Reshaping a minibinder for an SRPBCC family protein

The binder covers a largely hydrophobic helical stretch of the target, an SRPBCC family protein from Microbacteriaceae, along with neighboring strands rich in arginine. It is an 84-residue minibinder whose first two helices meet the helical stretch while its acidic N-terminal loop lies along the strands. All structures and outcomes here are model predictions, untested by experiment.

Target sequence: MRVLLKLDLDAPPDTVWAALQSPAVLREVVRPWLDFESLEPGGFPERWGDGVHRLRVLAFGRRPVGLEHVDVSRPGGLPEGVRMLRDAGGADTGPLAALREWDHRMAVSALPDGRTRYRDRLLASTGNRLLDLLFVVPIWTFWQWRAWRMRRLAPGWAARFPGRSHP

Starting binder: DDDDDDDDFEDDDDDDPLEQLKKMKKAVEEIMDNGPGKAAKIVAAALVLMLAVAAVIGYDDEEREEAEEMLAELMAKLKKFLKR

Structure prediction before any mutation:
């Protein structure tokens, strides 16, 4: 299954890039439907490090529904001006553990007016066509929630993530 | 490494929000046509409700009118399917 977003965010690209790498921002985007607890020593970092981060998923912020991991990387070889965060993790327990494949790519680039183009692609599979159809609609619906939250939150990100040039 | 240039950043007609809704509508229609019996009725109804919520939050006025037309078609199909 393939789930796509394309949206424009009211914040500078360096700011959106910093916000995207923040576990705290992820938690703000998925509320009120989900929250996460870190299962790593020391809790969530301020910025996702490369590699595996283990999490507990909470429904409505309090009911454990599964364990998962994110597997963070920052692929190179992109068109000029594009930066990408990748999560190739998955659910270890719970309803989403039926997914055999999870490849989530989140790209940031500049718009001419100084705002940010955000693009999001999820590739996921259960290995069963009918089960994939069952999963794709709820996941796409939740992606619409994420997009709506990001658009609402982004104007406030400039104060939290003033942005810095990165090489 | 064998990551081909899967060019996520070109304007792919697939990332248009209305094209994505069209794909979700087709997914629900396929569940109604091929899903397991009585369970498919409950699942299809729940999925149509999810799409209706997503259309309210995800589309501007112009896109919302077209999204509402797609949802009205899907609702009509759902009503017929629930009666089978």
């Amino acid at each position: 299954m393939r789930v796509l977003l394309k949206l424009d965010l009211d914040a500078p690209p360096d700011t959106v890039w910093a916000a995207l790498q923040s576990p705290a921002v992820l938690r703000e985007v998925v509320r009120p439907w989900l929250d996460f607890e870190s299962l790593e020593p020391g809790g969530f970092p301020e910025r996702w490090g490369d590699g595996v981060h283990r999490l507990r998923v909470l429904a409505f912020g309090r009911r454990p529904v599964g364990l998962e991991h994110v597997d963070v990387s920052r692929p190179g070889g992109l068109p000029e001006g594009v930066r990408m965060l990748r999560d190739a993790g998955g659910a270890d327990t719970g309803p989403l553990a039926a997914l055999r494949e999870w490849d989530h790519r989140m790209a940031v680039s500049a718009l001419p007016d100084g705002r940010t183009r955000y693009r999001d692609r999820l590739l996921a599979s259960t290995g069963n066509r009918l089960l994939d159809l069952l999963f794709v609609v709820p996941i796409w619906t939740f992606w619409q929630w994420r997009a709506w939250r990001m658009r609402r939150l982004a104007p406030g990100w400039a104060a939290r993530f003033p942005g810095r040039s990165h090489p | 490494d064998d990551d081909d240039d899967d060019d996520d950043f070109e304007d792919d007609d697939d990332d248009d929000p209305l094209e994505q809704l069209k794909k979700m509508k087709k997914a629900v229609e396929e569940i109604m046509d091929n899903g397991p019996g009585k369970a498919a009725k409950i699942v299809a109804a729940a999925l149509v409700l999810m799409l209706a919520v997503a259309a309210v939050i995800g589309y501007d006025d112009e896109e919302r009118e077209e999204a509402e037309e797609m949802l009205a078609e899907l609702m009509a199909k759902l009503k017929k399917f629930l009666k089978r």

Every replacement is made in the binder, and each variant is compared with the parent, the best design up to that point.

1. What happens with Phe9 to Met, in the N-terminal loop, where the ring rests against target Met84, Ala107 and Arg119 and the backbone hydrogen-bonds to Arg119? Prediction: The variant ranks level with the parent, which stays. Met9 only grazes Arg119, and binder Asp8 and Asp11 lose their salt bridges. These losses cost surprisingly little, suggesting an adaptable loop.

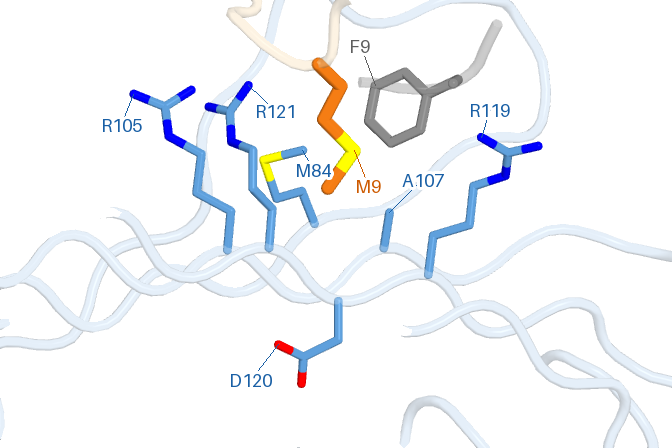
Phe9 to Met near target Met84, Ala107 and Arg119, with the old side chain gray, the new one orange and target residues blue. In every panel, a dashed line is a polar contact in that particular model; the text goes by what most predictions agree on, which may be fewer bonds.

2. How do Glu10 to Gln and Gly58 to Asp fare together, when the backbone of loop residue Glu10 bonds to target Arg119 and Gly58, in helix 2, skims target Gln144 and Arg151? Prediction: The pair comes out far behind. Gln10 keeps the backbone bond, Asp58 makes only slight contact with Arg151, and binder Asp15 loses its salt bridge to target Lys6. An aspartate may fit poorly where glycine sat, but either replacement could be responsible.

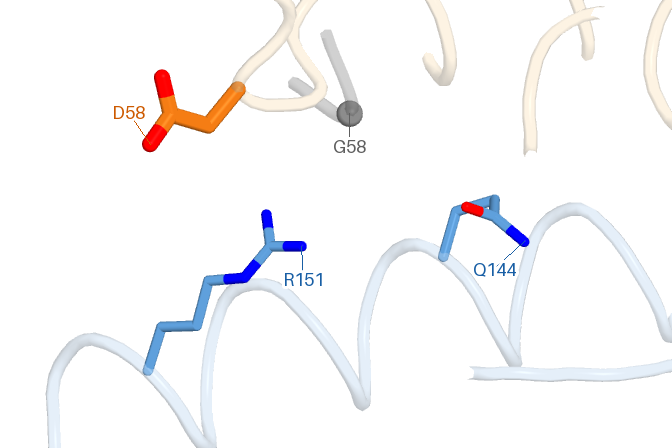
Gly58 to Asp, with target Gln144 and Arg151.

3. What about Phe9 to Arg, at the ring beside target Met84 and Ala107, with Glu30 to Gln, at a helix 1 residue that pairs with target Arg129 and leans on Leu133? Prediction: The ranking hardly moves, and the parent is kept. Arg9 finds no lasting partner, while Gln30 stays against Leu133 without the salt bridge. Neither the ring nor that charge pair appears essential.

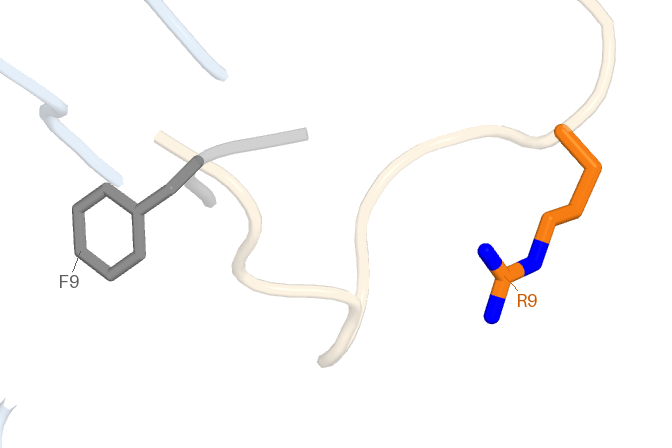
Phe9 to Arg, with no target residue near enough to draw.

4. What follows from Pro17 to Leu and Ala54 to Asn, given that Pro17 in helix 1 brushes target Trp140 and Ala54 in helix 2 nestles against target Trp140, Thr141 and Gln144? Prediction: The variant is far inferior by the score. Leu17 lightly touches Trp140 and Gln144, while Asn54 keeps those partners but loses Thr141. A larger, polar side chain may crowd this spot, although losing the proline could also matter.

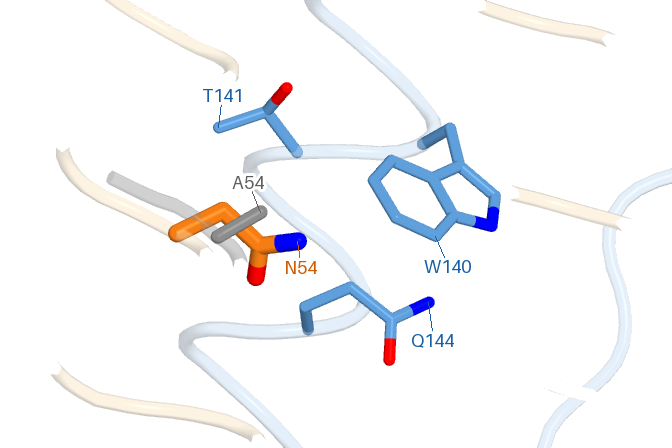
Ala54 to Asn among target Trp140, Thr141 and Gln144.

5. Does Asp3 to Tyr matter, at a loop position with no stable target contact? Prediction: It makes no real difference and is not kept. Tyr3 is equally unengaged, so its ring presumably has nothing to bury itself against.

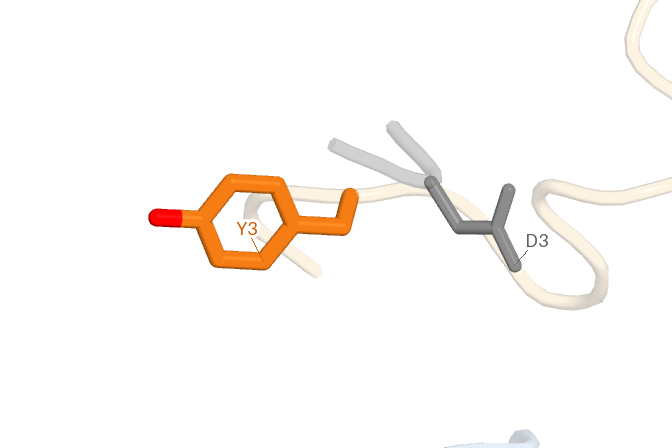
Asp3 to Tyr, with no target residue within drawing range.

6. What do Asp12 to Glu and Leu47 to Met do, where loop residue Asp12 grazes target Arg2 and Leu47 in helix 2 lies against target Val137 and Pro138? Prediction: Together they are expected to hurt. Glu12 has no steady partner, Met47 trades Pro138 for Leu134, and several loop contacts disappear. Branched leucine may fit this nonpolar patch better than flexible methionine, though the two replacements are not separated.

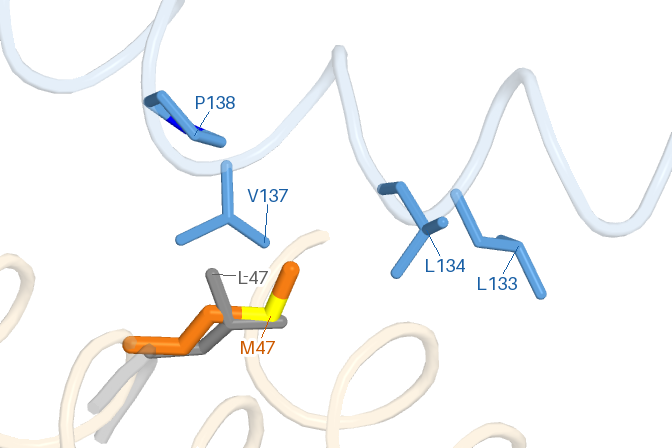
Leu47 to Met beside target Leu133, Leu134, Val137 and Pro138.

7. What comes of Ala54 to Gly, removing the methyl group that sits against target Trp140, Thr141 and Gln144? Prediction: This variant ranks better and becomes the parent. Gly54 touches those residues only lightly, but binder Met50 gains a backbone hydrogen bond to Thr141. Glycine usually destabilizes a helix, yet here it may let helix 2 settle closer to the target. Limited room would also fit the result with Asn54.

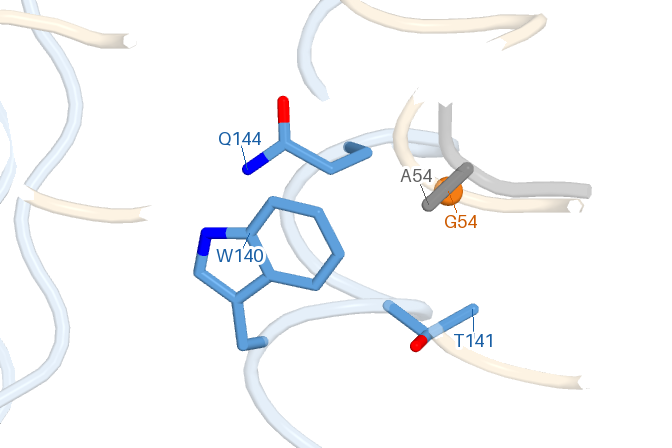
Ala54 to Gly, with target Trp140, Thr141 and Gln144.

8. How does the design respond to Glu30 to Trp and Met50 to Asn, when Glu30 meets target Arg129 and Leu133, and Met50 in helix 2 covers target Pro138 and Thr141? Prediction: Binding is predicted to weaken greatly. Trp30 gives up its former partners for target Leu130, and Asn50 retains Thr141 but loses Pro138. Since the Gln30 variant tolerates losing the salt bridge, the likelier causes are tryptophan's bulk, the lost nonpolar cover at position 50, or both.

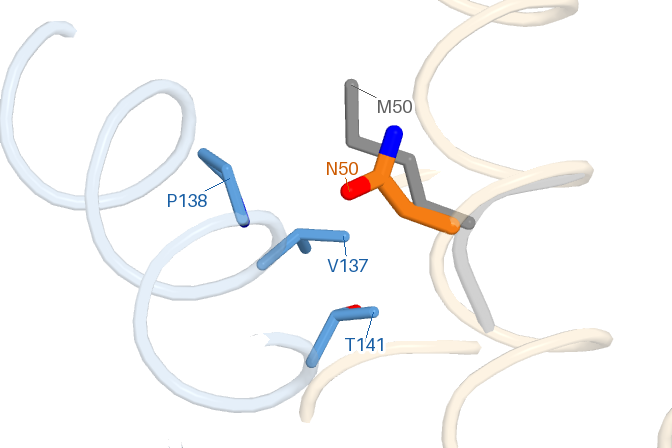
Met50 to Asn near target Val137, Pro138 and Thr141.

9. Do Asp6 to Thr and Asp12 to Ser change anything, at loop positions that skim target Arg121 and Arg119, respectively? Prediction: The variant is on a par with the parent and is set aside. Neither new residue holds a contact, and binder Phe9 loses its backbone bond to Arg119. Such glancing contacts probably contribute little.

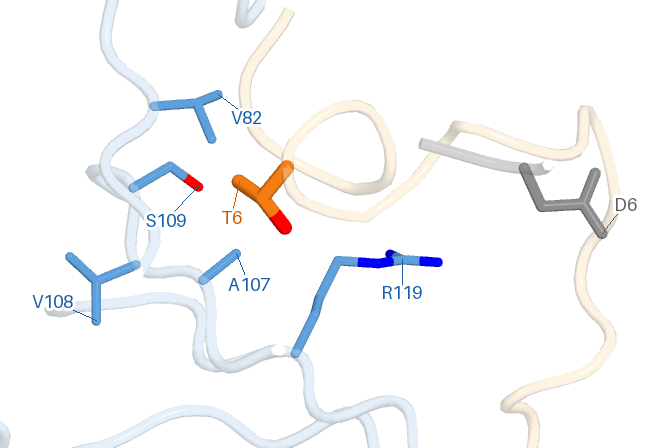
Asp6 to Thr, with target Val82, Ala107, Val108, Ser109 and Arg119.

10. What is the effect of Asp1 to Gln and Asp7 to Gly, where Asp1 has no regular partner and Asp7 forms a salt bridge with target Arg121? Prediction: The ranking is essentially unchanged, so the parent remains. Neither new residue engages the target. A salt bridge on a flexible loop may be worth little because water competes for both charges.

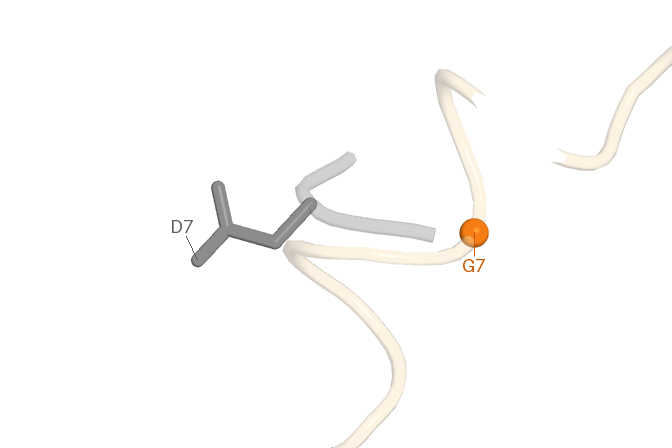
Asp7 to Gly, with no target residue close enough to show.

11. And Asp8 to Ser, at a loop residue that has no consistent contact in this parent? Prediction: It neither helps nor hurts, and is left out. Ser8 brushes target Arg121 and binder Glu10 loses its backbone bond to target Arg119, again suggesting that the loop shifts at little cost.

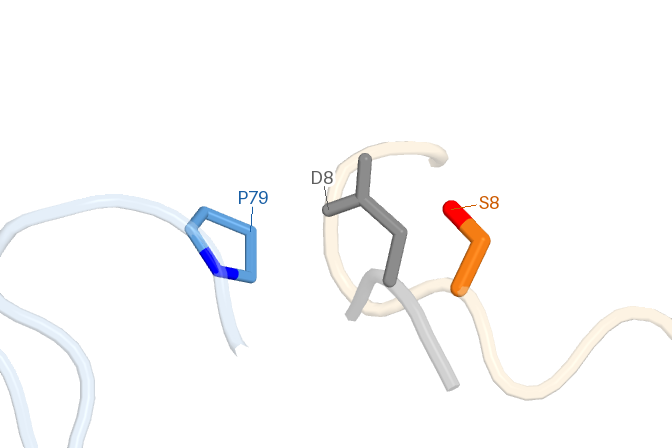
Asp8 to Ser near target Pro79.

12. What results from Glu10 to Tyr and Gly35 to Tyr, when Glu10 holds target Arg119 through its backbone and Gly35, in the loop after helix 1, has no steady contact? Prediction: The variant comes out ahead, and both tyrosines pass into the new parent. Tyr10 keeps the backbone bond and settles against target Leu78, Pro79, Val82 and Met84, while Tyr35 reaches target Leu130. Both rings plausibly help by covering nonpolar surface, but their separate shares are unknown.

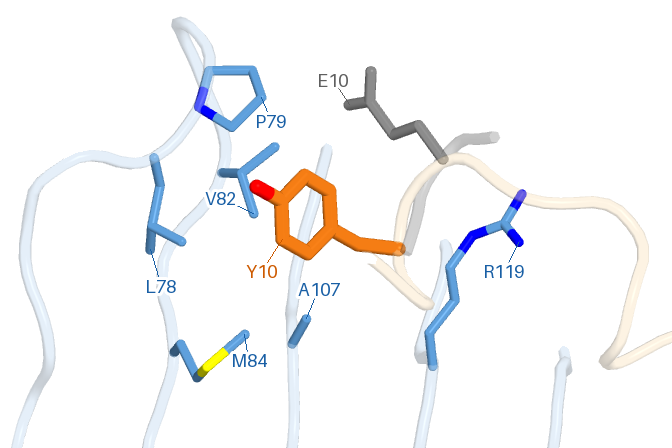
Glu10 to Tyr among target Leu78, Pro79, Val82, Met84, Ala107 and Arg119.

13. How do Asp6 to Glu and Met24 to Ile compare, with Asp6 now unengaged and Met24 in helix 1 lying across target Val136, Val137 and Trp140? Prediction: The combination ranks worse. Glu6 gains a salt bridge to target Arg105, but Ile24 loses Val137 and binder Leu47 loses target Pro138. Disturbed packing between the helices may outweigh the new charge pair.

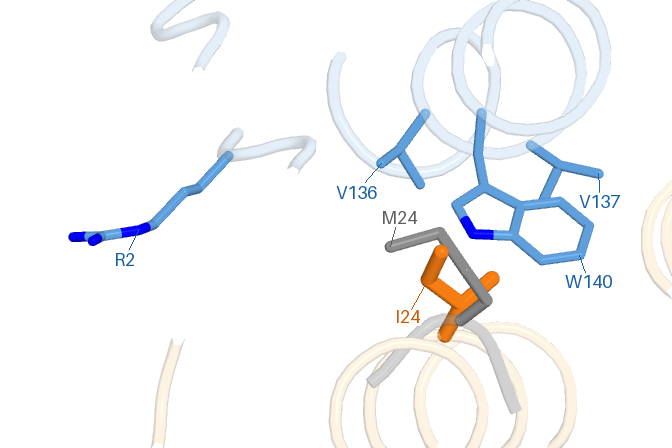
Met24 to Ile, with target Arg2, Val136, Val137 and Trp140.

14. What if Asp6 to Glu comes with Glu68 to Lys in helix 3, neither old residue having a lasting target contact? Prediction: The result is about a tie, and the parent stands. Glu6 again pairs with target Arg105, while Lys68 has no target partner. The salt bridge seems to add little, and suspicion for the previous variant falls on Ile24.

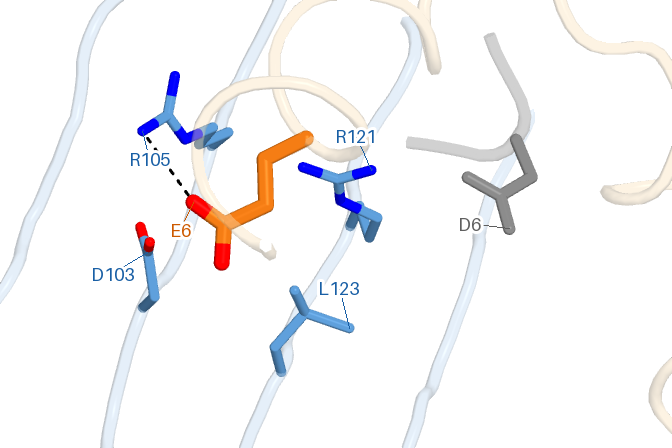
Asp6 to Glu near target Asp103, Arg105, Arg121 and Leu123.

15. Where do Asp8 to Ser and Asp14 to Leu lead, given that Asp8 is unengaged and loop residue Asp14 forms a close salt bridge with target Arg2? Prediction: The variant ranks much like the parent and is not adopted. Ser8 remains free, and Leu14 only grazes target Arg2 and Leu4. Binder Asp15 regains its salt bridge to target Lys6, perhaps offsetting the loss.

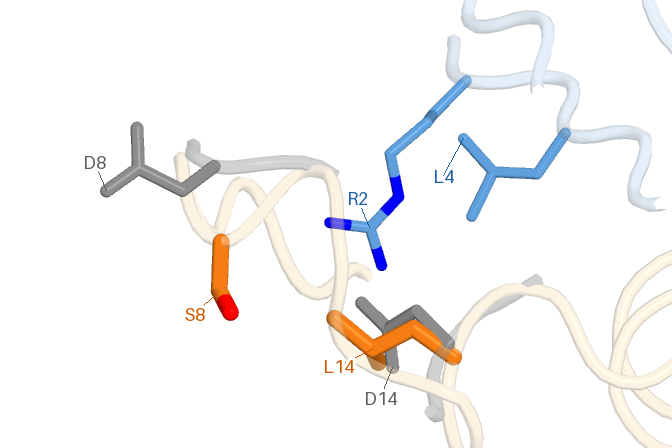
Asp14 to Leu and Asp8 to Ser, with target Arg2 and Leu4.

16. What does Met24 to Ile do alone, at the side chain spanning target Val136, Val137 and Trp140? Prediction: It is inferior by the score, so Met24 stays. Ile24 again keeps Val136 and Trp140 but misses Val137, and the loop's salt bridges reshuffle. Isoleucine is shorter and branches next to the backbone, so it probably cannot match methionine's reach.

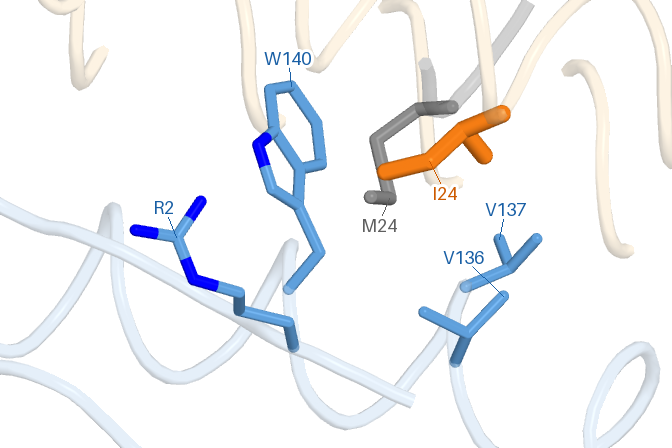
Met24 to Ile beside target Arg2, Val136, Val137 and Trp140.

The best design is variant 12, carrying Ala54 to Gly, Glu10 to Tyr and Gly35 to Tyr. It ranks far better than the starting binder, and its interface is predicted with confidence.

Final binder: DDDDDDDDFYDDDDDDPLEQLKKMKKAVEEIMDNYPGKAAKIVAAALVLMLAVGAVIGYDDEEREEAEEMLAELMAKLKKFLKR

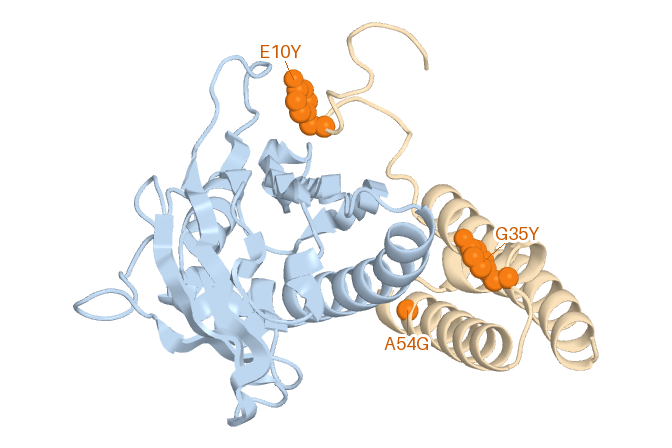
The final complex, with the target pale blue, the binder pale orange and side chains that differ from the start as orange spheres.

The predictions favor a close, nonpolar fit around target Val137, Pro138, Trp140 and Thr141. Binder Leu21, Met24, Leu47, Met50 and Leu51 supply it, with the clearest evidence for long, unbranched methionine at 24. Position 54 does best with glycine. At the edges, the tyrosines at binder positions 10 and 35 are favored as a pair, covering the target's patch around Val82 and its Leu130.

The acidic loop complements the target's basic strands, but its individual salt bridges appear expendable, and adding one brings no evident gain. The predictions argue against isoleucine at binder position 24. Less certainly, since each comes with a second replacement, they also disfavor Asn50, Asn54, Asp58, Trp30 and Met47 in the binder.